# Editing a helical minibinder against ribosomal protein uS15

The helical surface of uS15 considered here posed a familiar chemical problem: oily side chains lay interspersed with charged ones. Covering an oily group is generally favorable, but taking water away from a charge is costly unless a polar partner replaces it. A binder has to reconcile those demands while keeping its own fold intact.

The target was eukaryotic uS15, a protein of the small ribosomal subunit, and the binder was a 94-residue miniprotein. All structures and outcomes described here were computed, and none was measured.

Target sequence: MGRMHSKGKGISGSALPYRRSVPTWLKLTSEEVKEQIYKHAKKGLTPSQIGVILRDSHGVAQVRYVTGNKILRILKAKGLAPTLPEDLHCLIKKAVSVRKHLERNRKDCDAKFHLILIEARIHRLARYYKTRRVLPPNWKYESSTASALVA

Starting binder sequence: QEKKDKDKEKKLKKEFKKLKDKAAKLFKKYFKSDDGDEDDFKELIKEMKKIIKKMKKIIKQLKKTKSPSKSKKRLIKFAKRLIKQVEEEIKIFP

Folding the sequences together gives this model.
Amino acid sequence: MGRMHSKGKGISGSALPYRRSVPTWLKLTSEEVKEQIYKHAKKGLTPSQIGVILRDSHGVAQVRYVTGNKILRILKAKGLAPTLPEDLHCLIKKAVSVRKHLERNRKDCDAKFHLILIEARIHRLARYYKTRRVLPPNWKYESSTASALVA
Amino acid sequence: QEKKDKDKEKKLKKEFKKLKDKAAKLFKKYFKSDDGDEDDFKELIKEMKKIIKKMKKIIKQLKKTKSPSKSKKRLIKFAKRLIKQVEEEIKIFP
């Protein structure tokens, strides 16, 4: 997910089942899907990665129709949710990588400008998540401690 | 004539660098502030569009020089990539 906000609209909801019941052809029950979600999260997988694995390995196209909840909400209930939103985490990881490159290549002006743009996206996305109360209102990105956030 | 084109290319490269630095300062100023409001973001977008316009003018002027220079070709490629990056950033502001 490298996006600041979801762009465009996905497929129309009219293609989704009217009721949130488990189809008879689905091999896993709601609880079995939740257990797989917990197992993968304990391995350090992101919610997006877990969704892909469930689709590819177990034929679960949409977790919310089987369980009634999104993967992230299921993980939050168990205390396994990541501390940072996935897209913010990826941006910070990219910023740390570019900053490490600049420590060895201090005169790389392209990378300097790229870092400024990445950090601008981090600040804007953090502001968005603060207004949505996903992040504490006093949260701030600091380049000096950013590597600890994504370790 | 080749020397004249090289001097113009050097001047245009210097001007482009100033615009790049100005754009970088604007991003830092407005995106590090939690106090920015909608009017501040609108002014940022307006100023960034002005900078993009000037950068595009510089690219047109570089293309008009007749120097068959690898340095000129590299500069144009870098400038186009940088303009694309800035345009993508300001598009995210609805």

At each step, a script edited the best design so far, and the variant was compared with that design.

## Step 1: Q85D

Q85D, in the binder's helix 3, left predicted affinity about the same. It replaced a neutral amide with a shorter, negatively charged side chain. The model could not place the binder reliably with either residue, so there were no trustworthy contacts to compare. The starting sequence remained the best design so far.

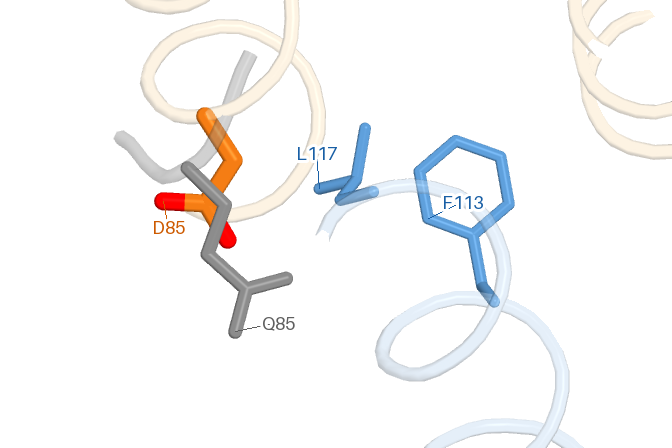
Q85D is shown near target Phe113 and Leu117, with the old side chain gray, the new one orange and target residues blue, as in all the close-ups. These views use one predicted model apiece and draw its polar contacts as dashes; the text follows the consensus of the predictions, so the two can differ.

## Step 2: A23Q and K28H

The variant combining A23Q and K28H, both in helix 1, ranked lower. One edit added a polar amide where there had been a methyl group, and the other exchanged a flexible cation for a mostly neutral ring. The binding mode remained uncertain, so contacts offered no explanation, and both edits were dropped.

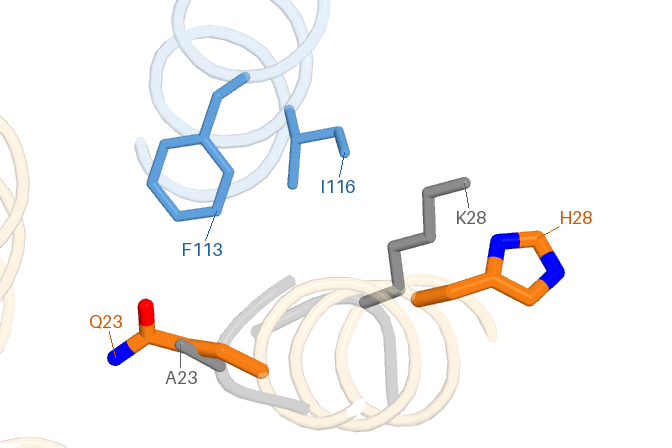
A23Q and K28H are shown with target Phe113 and Ile116.

## Step 3: A23M and F78R

With A23M in helix 1 and F78R in helix 3, predicted affinity increased. The model also settled on a defined binding mode for the first time. Binder Met23 lay against target Phe113, while binder Arg78 formed a salt bridge with target Asp110.

Both pairings made chemical sense. Methionine's flexible, nonpolar chain can mold itself to an aromatic ring, and arginine offers a carboxylate the opposite charge, which phenylalanine cannot. The edits arrived together, so neither could claim the gain alone. Both were carried forward.

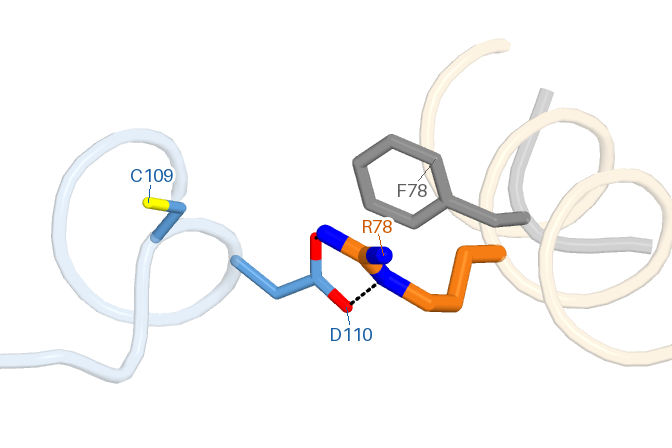
F78R is shown with target Cys109 and Asp110.

## Step 4: V86A

Trimming helix 3 with V86A was expected to hurt binding. Binder Val86 had rested against target Phe113, whereas Ala86 only grazed target Leu117. A backbone hydrogen bond to target Arg127 also shifted from binder Ser33 to Gly36. Removing two methyl groups probably left the aromatic ring less well covered, and valine was retained.

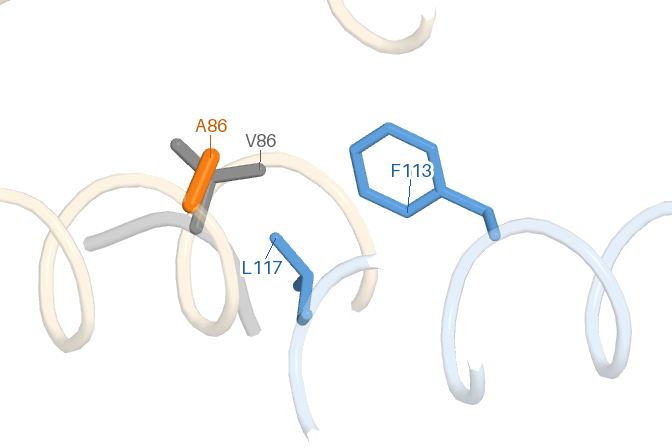
V86A is shown with target Phe113 and Leu117.

## Step 5: F41I and L82I

Together, F41I in helix 2 and L82I in helix 3 were predicted to stabilize the complex. Binder position 41 remained peripheral, trading a faint contact with target Arg124 for one with Arg127. Binder Ile82 met target Phe113, as leucine had, and binder Asp34 lost a backbone hydrogen bond to target Arg127.

These contacts did not explain the gain. Isoleucine branches closer to the backbone than either original residue, which might have adjusted how the helices fitted together. The pair entered the best design so far.

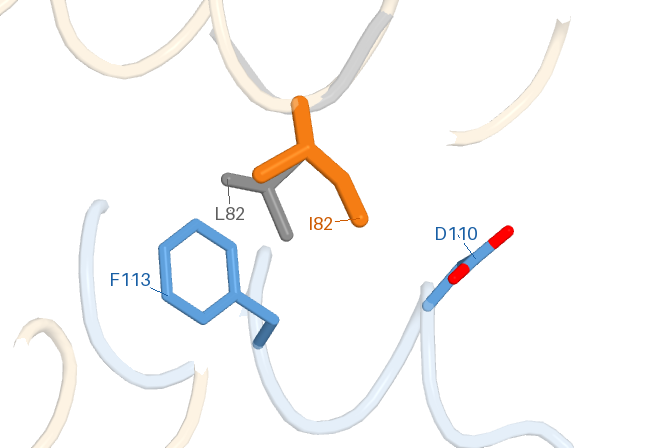
L82I is shown with target Asp110 and Phe113.

## Step 6: K66P

K66P, in a binder loop, made no appreciable difference to the ranking. Neither lysine nor proline held a lasting contact with the target. Elsewhere, binder Asp34 regained its backbone hydrogen bond to target Arg127, while binder Phe27 lost contact with target Ala120. Proline restricts the backbone, but this loop apparently tolerated it. The edit was not kept.

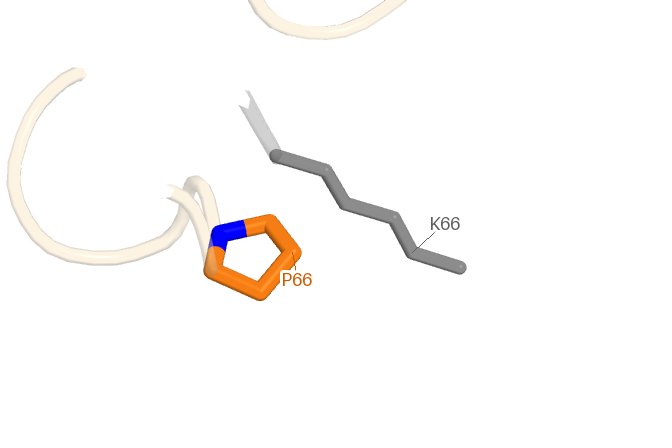
K66P is shown with no target residue close enough to be drawn.

## Step 7: A24V

Predicted affinity decreased sharply with A24V in helix 1. Binder Ala24 had sat against target Phe113, and the larger valine reached both Phe113 and Ile116. Binder Gln85 also gained contact with target Leu117. However, binder Lys20 lost its salt bridge to target Asp110, and binder Lys28 came away from target Ile116.

The likely problem was space: extra bulk at a close approach can displace neighboring side chains from their partners. Valine also favors helices less than alanine does. Ala24 stayed.

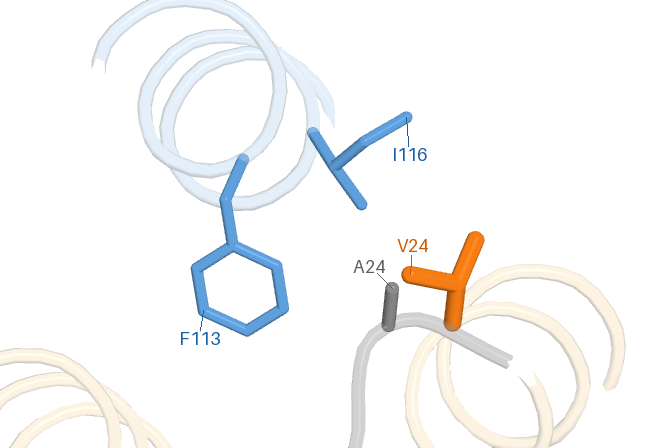
A24V is shown with target Phe113 and Ile116.

## Step 8: E89T

After E89T in helix 3, the design was about as likely to bind as before, by the model. Binder Glu89 had touched target Leu117 and formed a salt bridge with Arg121. Threonine still contacted both, without the charge pairing. Exposed salt bridges compete with water and often contribute little, which may have been true here. With no gain, Glu89 was left in place.

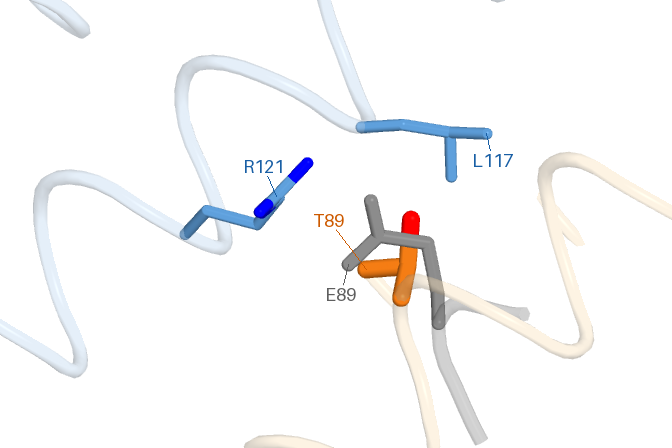
E89T is shown with target Leu117 and Arg121.

## Step 9: F31M

F31M, in helix 1, ranked higher. Binder Phe31 had contacted target Ala120 and His123. Methionine kept those contacts, reached Glu119 and added a backbone hydrogen bond to His123. Binder Phe27 also gained contact with target Ile116.

A flexible chain may have followed this surface better than a rigid ring, letting the helix settle more closely. Because this edit came alone, the improvement could be assigned to it, and Met31 was carried forward.

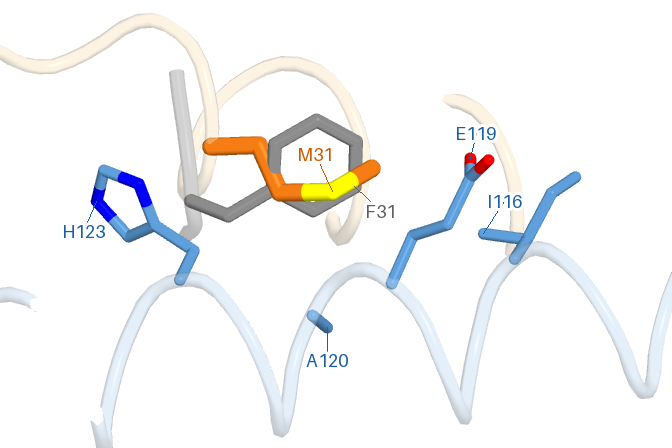
F31M is shown with target Ile116, Glu119, Ala120 and His123.

## Step 10: A24N and I92E

The combination of A24N in helix 1 and I92E in helix 3 was predicted to destabilize the complex. Binder Asn24, like valine earlier, extended from target Phe113 to Ile116. Binder Glu92 lay against target Arg124, as isoleucine had, but formed no salt bridge.

Crowding at position 24 would fit both substitutions tried there, and asparagine also brought a polar group against oily neighbors. Glutamate may have added a cost of its own. Neither edit was kept.

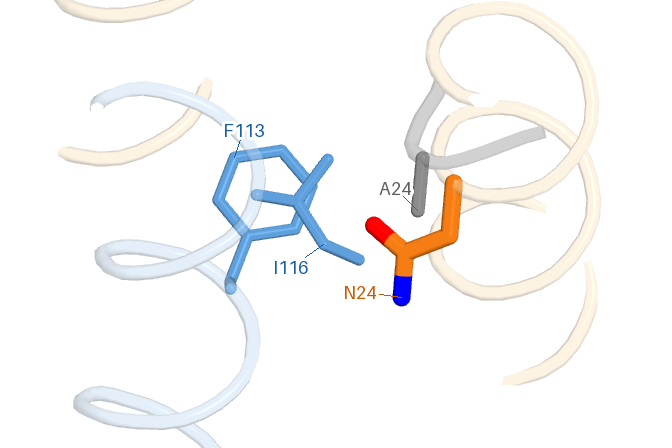
A24N is shown with target Phe113 and Ile116.

## Step 11: F93L

Near the end of helix 3, F93L was expected to help binding. Both the old and new binder side chains only brushed target Arg124, so the contacts gave no clear reason. Leucine preserved nonpolar character with less bulk, perhaps suiting the binder's own packing. It became part of the best design so far.

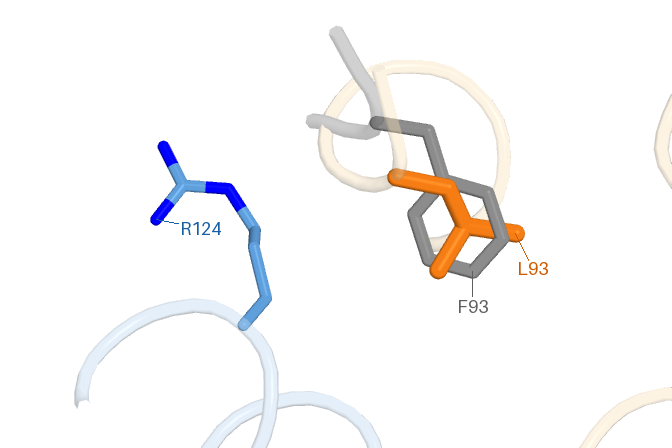
F93L is shown with target Arg124.

## Step 12: F27K and Y30F

F27K and Y30F, both in helix 1, made the design far less likely to bind, by the model. Binder Phe27 had covered target Ile116, Leu117 and Ala120, while binder Tyr30 had leaned against target His123 and Arg124. After the edits, the binder could no longer be placed reliably.

Putting a charged lysine onto an oily patch was the more obvious chemical mismatch, although losing tyrosine's hydroxyl could also have mattered. Both original residues were retained.

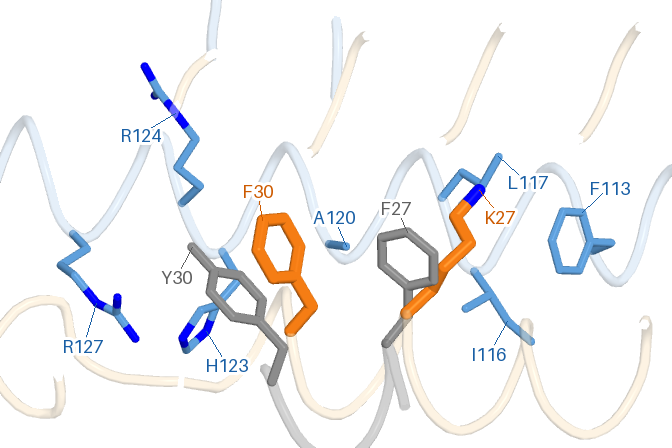
F27K and Y30F are laid onto the earlier design's pose, near target residues including Ile116, Leu117, Ala120, His123 and Arg124.

## Step 13: K20Q and L93Y

Predicted affinity decreased when K20Q in helix 1 accompanied L93Y in helix 3. Binder Gln20 kept lysine's contact with target Phe113 but lost the salt bridge to Asp110. Binder Tyr93 engaged target Arg124 more fully than leucine had. Meanwhile, binder Arg78 gained packing against target Asp110, and binder Glu89 lost contact with target Leu117.

The missing charge pair was a plausible cause. So was restoring an aromatic ring at position 93, where leucine had already outranked phenylalanine. The variant was set aside.

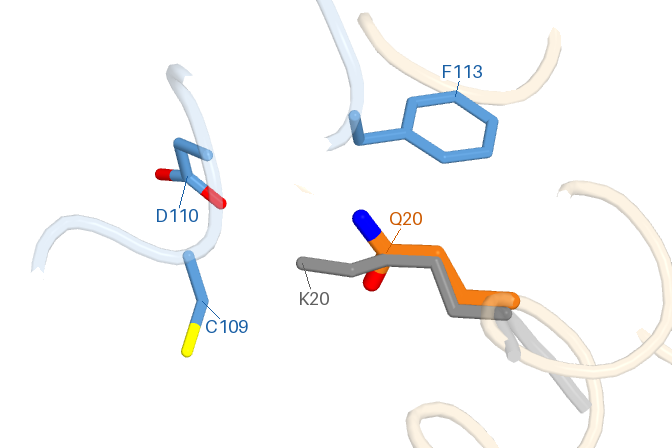
K20Q is shown with target Cys109, Asp110 and Phe113.

## Step 14: Y30T

The helix 1 edit Y30T ranked lower. Where binder Tyr30 had rested against target His123 and Arg124, threonine only skimmed Ala120, Arg124 and Arg127. Binder Leu93 made fuller contact with target Arg124, but binder Ile92 lost its backbone hydrogen bond to that residue.

Threonine retained a hydroxyl yet lacked the reach and flat surface that suit histidine and arginine neighbors. This suggested that the ring mattered, and Tyr30 stayed.

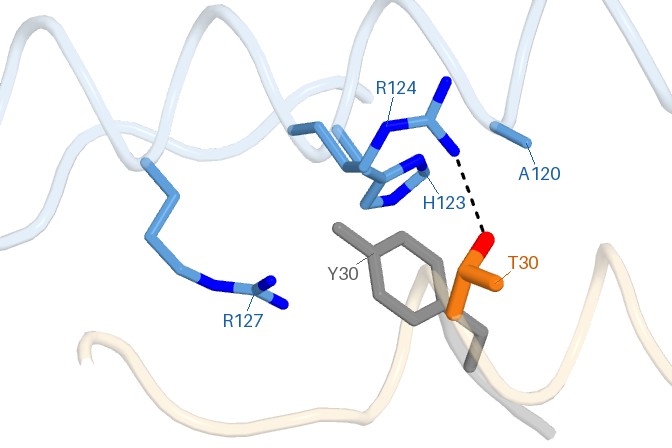
Y30T is shown with target Ala120, His123, Arg124 and Arg127.

## Step 15: K20P and L93D

K20P in helix 1 and L93D in helix 3 were predicted to destabilize the complex severely. Binder Lys20 had engaged target Asp110 and Phe113, and binder Leu93 had lightly touched target Arg124. The variant had no dependable binding mode.

Proline removed the positive charge and, lacking a backbone amide hydrogen, may have disrupted the helix. Aspartate put a charge at a previously nonpolar position. Their effects could not be separated, and neither was adopted.

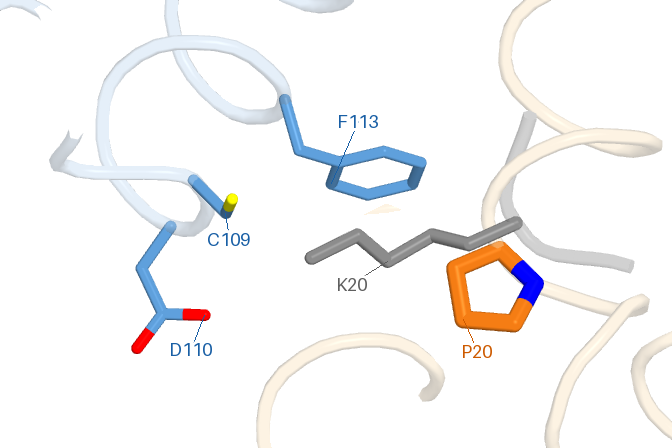
K20P is shown with target Cys109, Asp110 and Phe113.

## The final design

The best design overall came from step 11 and carried A23M, F31M, F41I, F78R, L82I and F93L. It ranked far higher than the start and had a confidently predicted interface.

Final binder sequence: QEKKDKDKEKKLKKEFKKLKDKMAKLFKKYMKSDDGDEDDIKELIKEMKKIIKKMKKIIKQLKKTKSPSKSKKRLIKRAKRIIKQVEEEIKILP

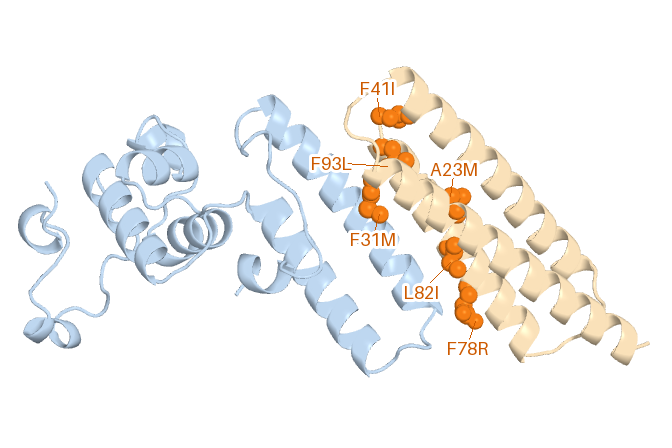
The final complex is shown with the target pale blue, the binder pale orange and side chains that differ from the start as orange spheres.

## What this target wants from a binder

The predictions favored nonpolar coverage of the target's oily residues by helices 1 and 3. Binder Met23, Ala24, Ile82 and Val86 gathered around target Phe113, while binder Phe27 covered target Ile116, Leu117 and Ala120, with binder Lys28 also touching Ile116. Size mattered in both directions: position 24 was best left small, whereas position 86 preferred valine to alanine.

At one end of the site, the favored design paired target Asp110 with positive binder residues, Lys20 and Arg78, though neither was tested alone. At the other, the predictions favored flexible Met31 and aromatic Tyr30 beside target His123, with binder Ile92 against target Arg124 and leucine at position 93. Binder Glu89's salt bridge to target Arg121 appeared dispensable.

The clearest things to avoid were added bulk at position 24 and short side chains at 30 or 86. Paired edits also cautioned against charge at 27 and against neutralizing or inserting proline at 20. Throughout, a new contact was no guarantee of higher predicted affinity, especially when it came at the expense of existing ones.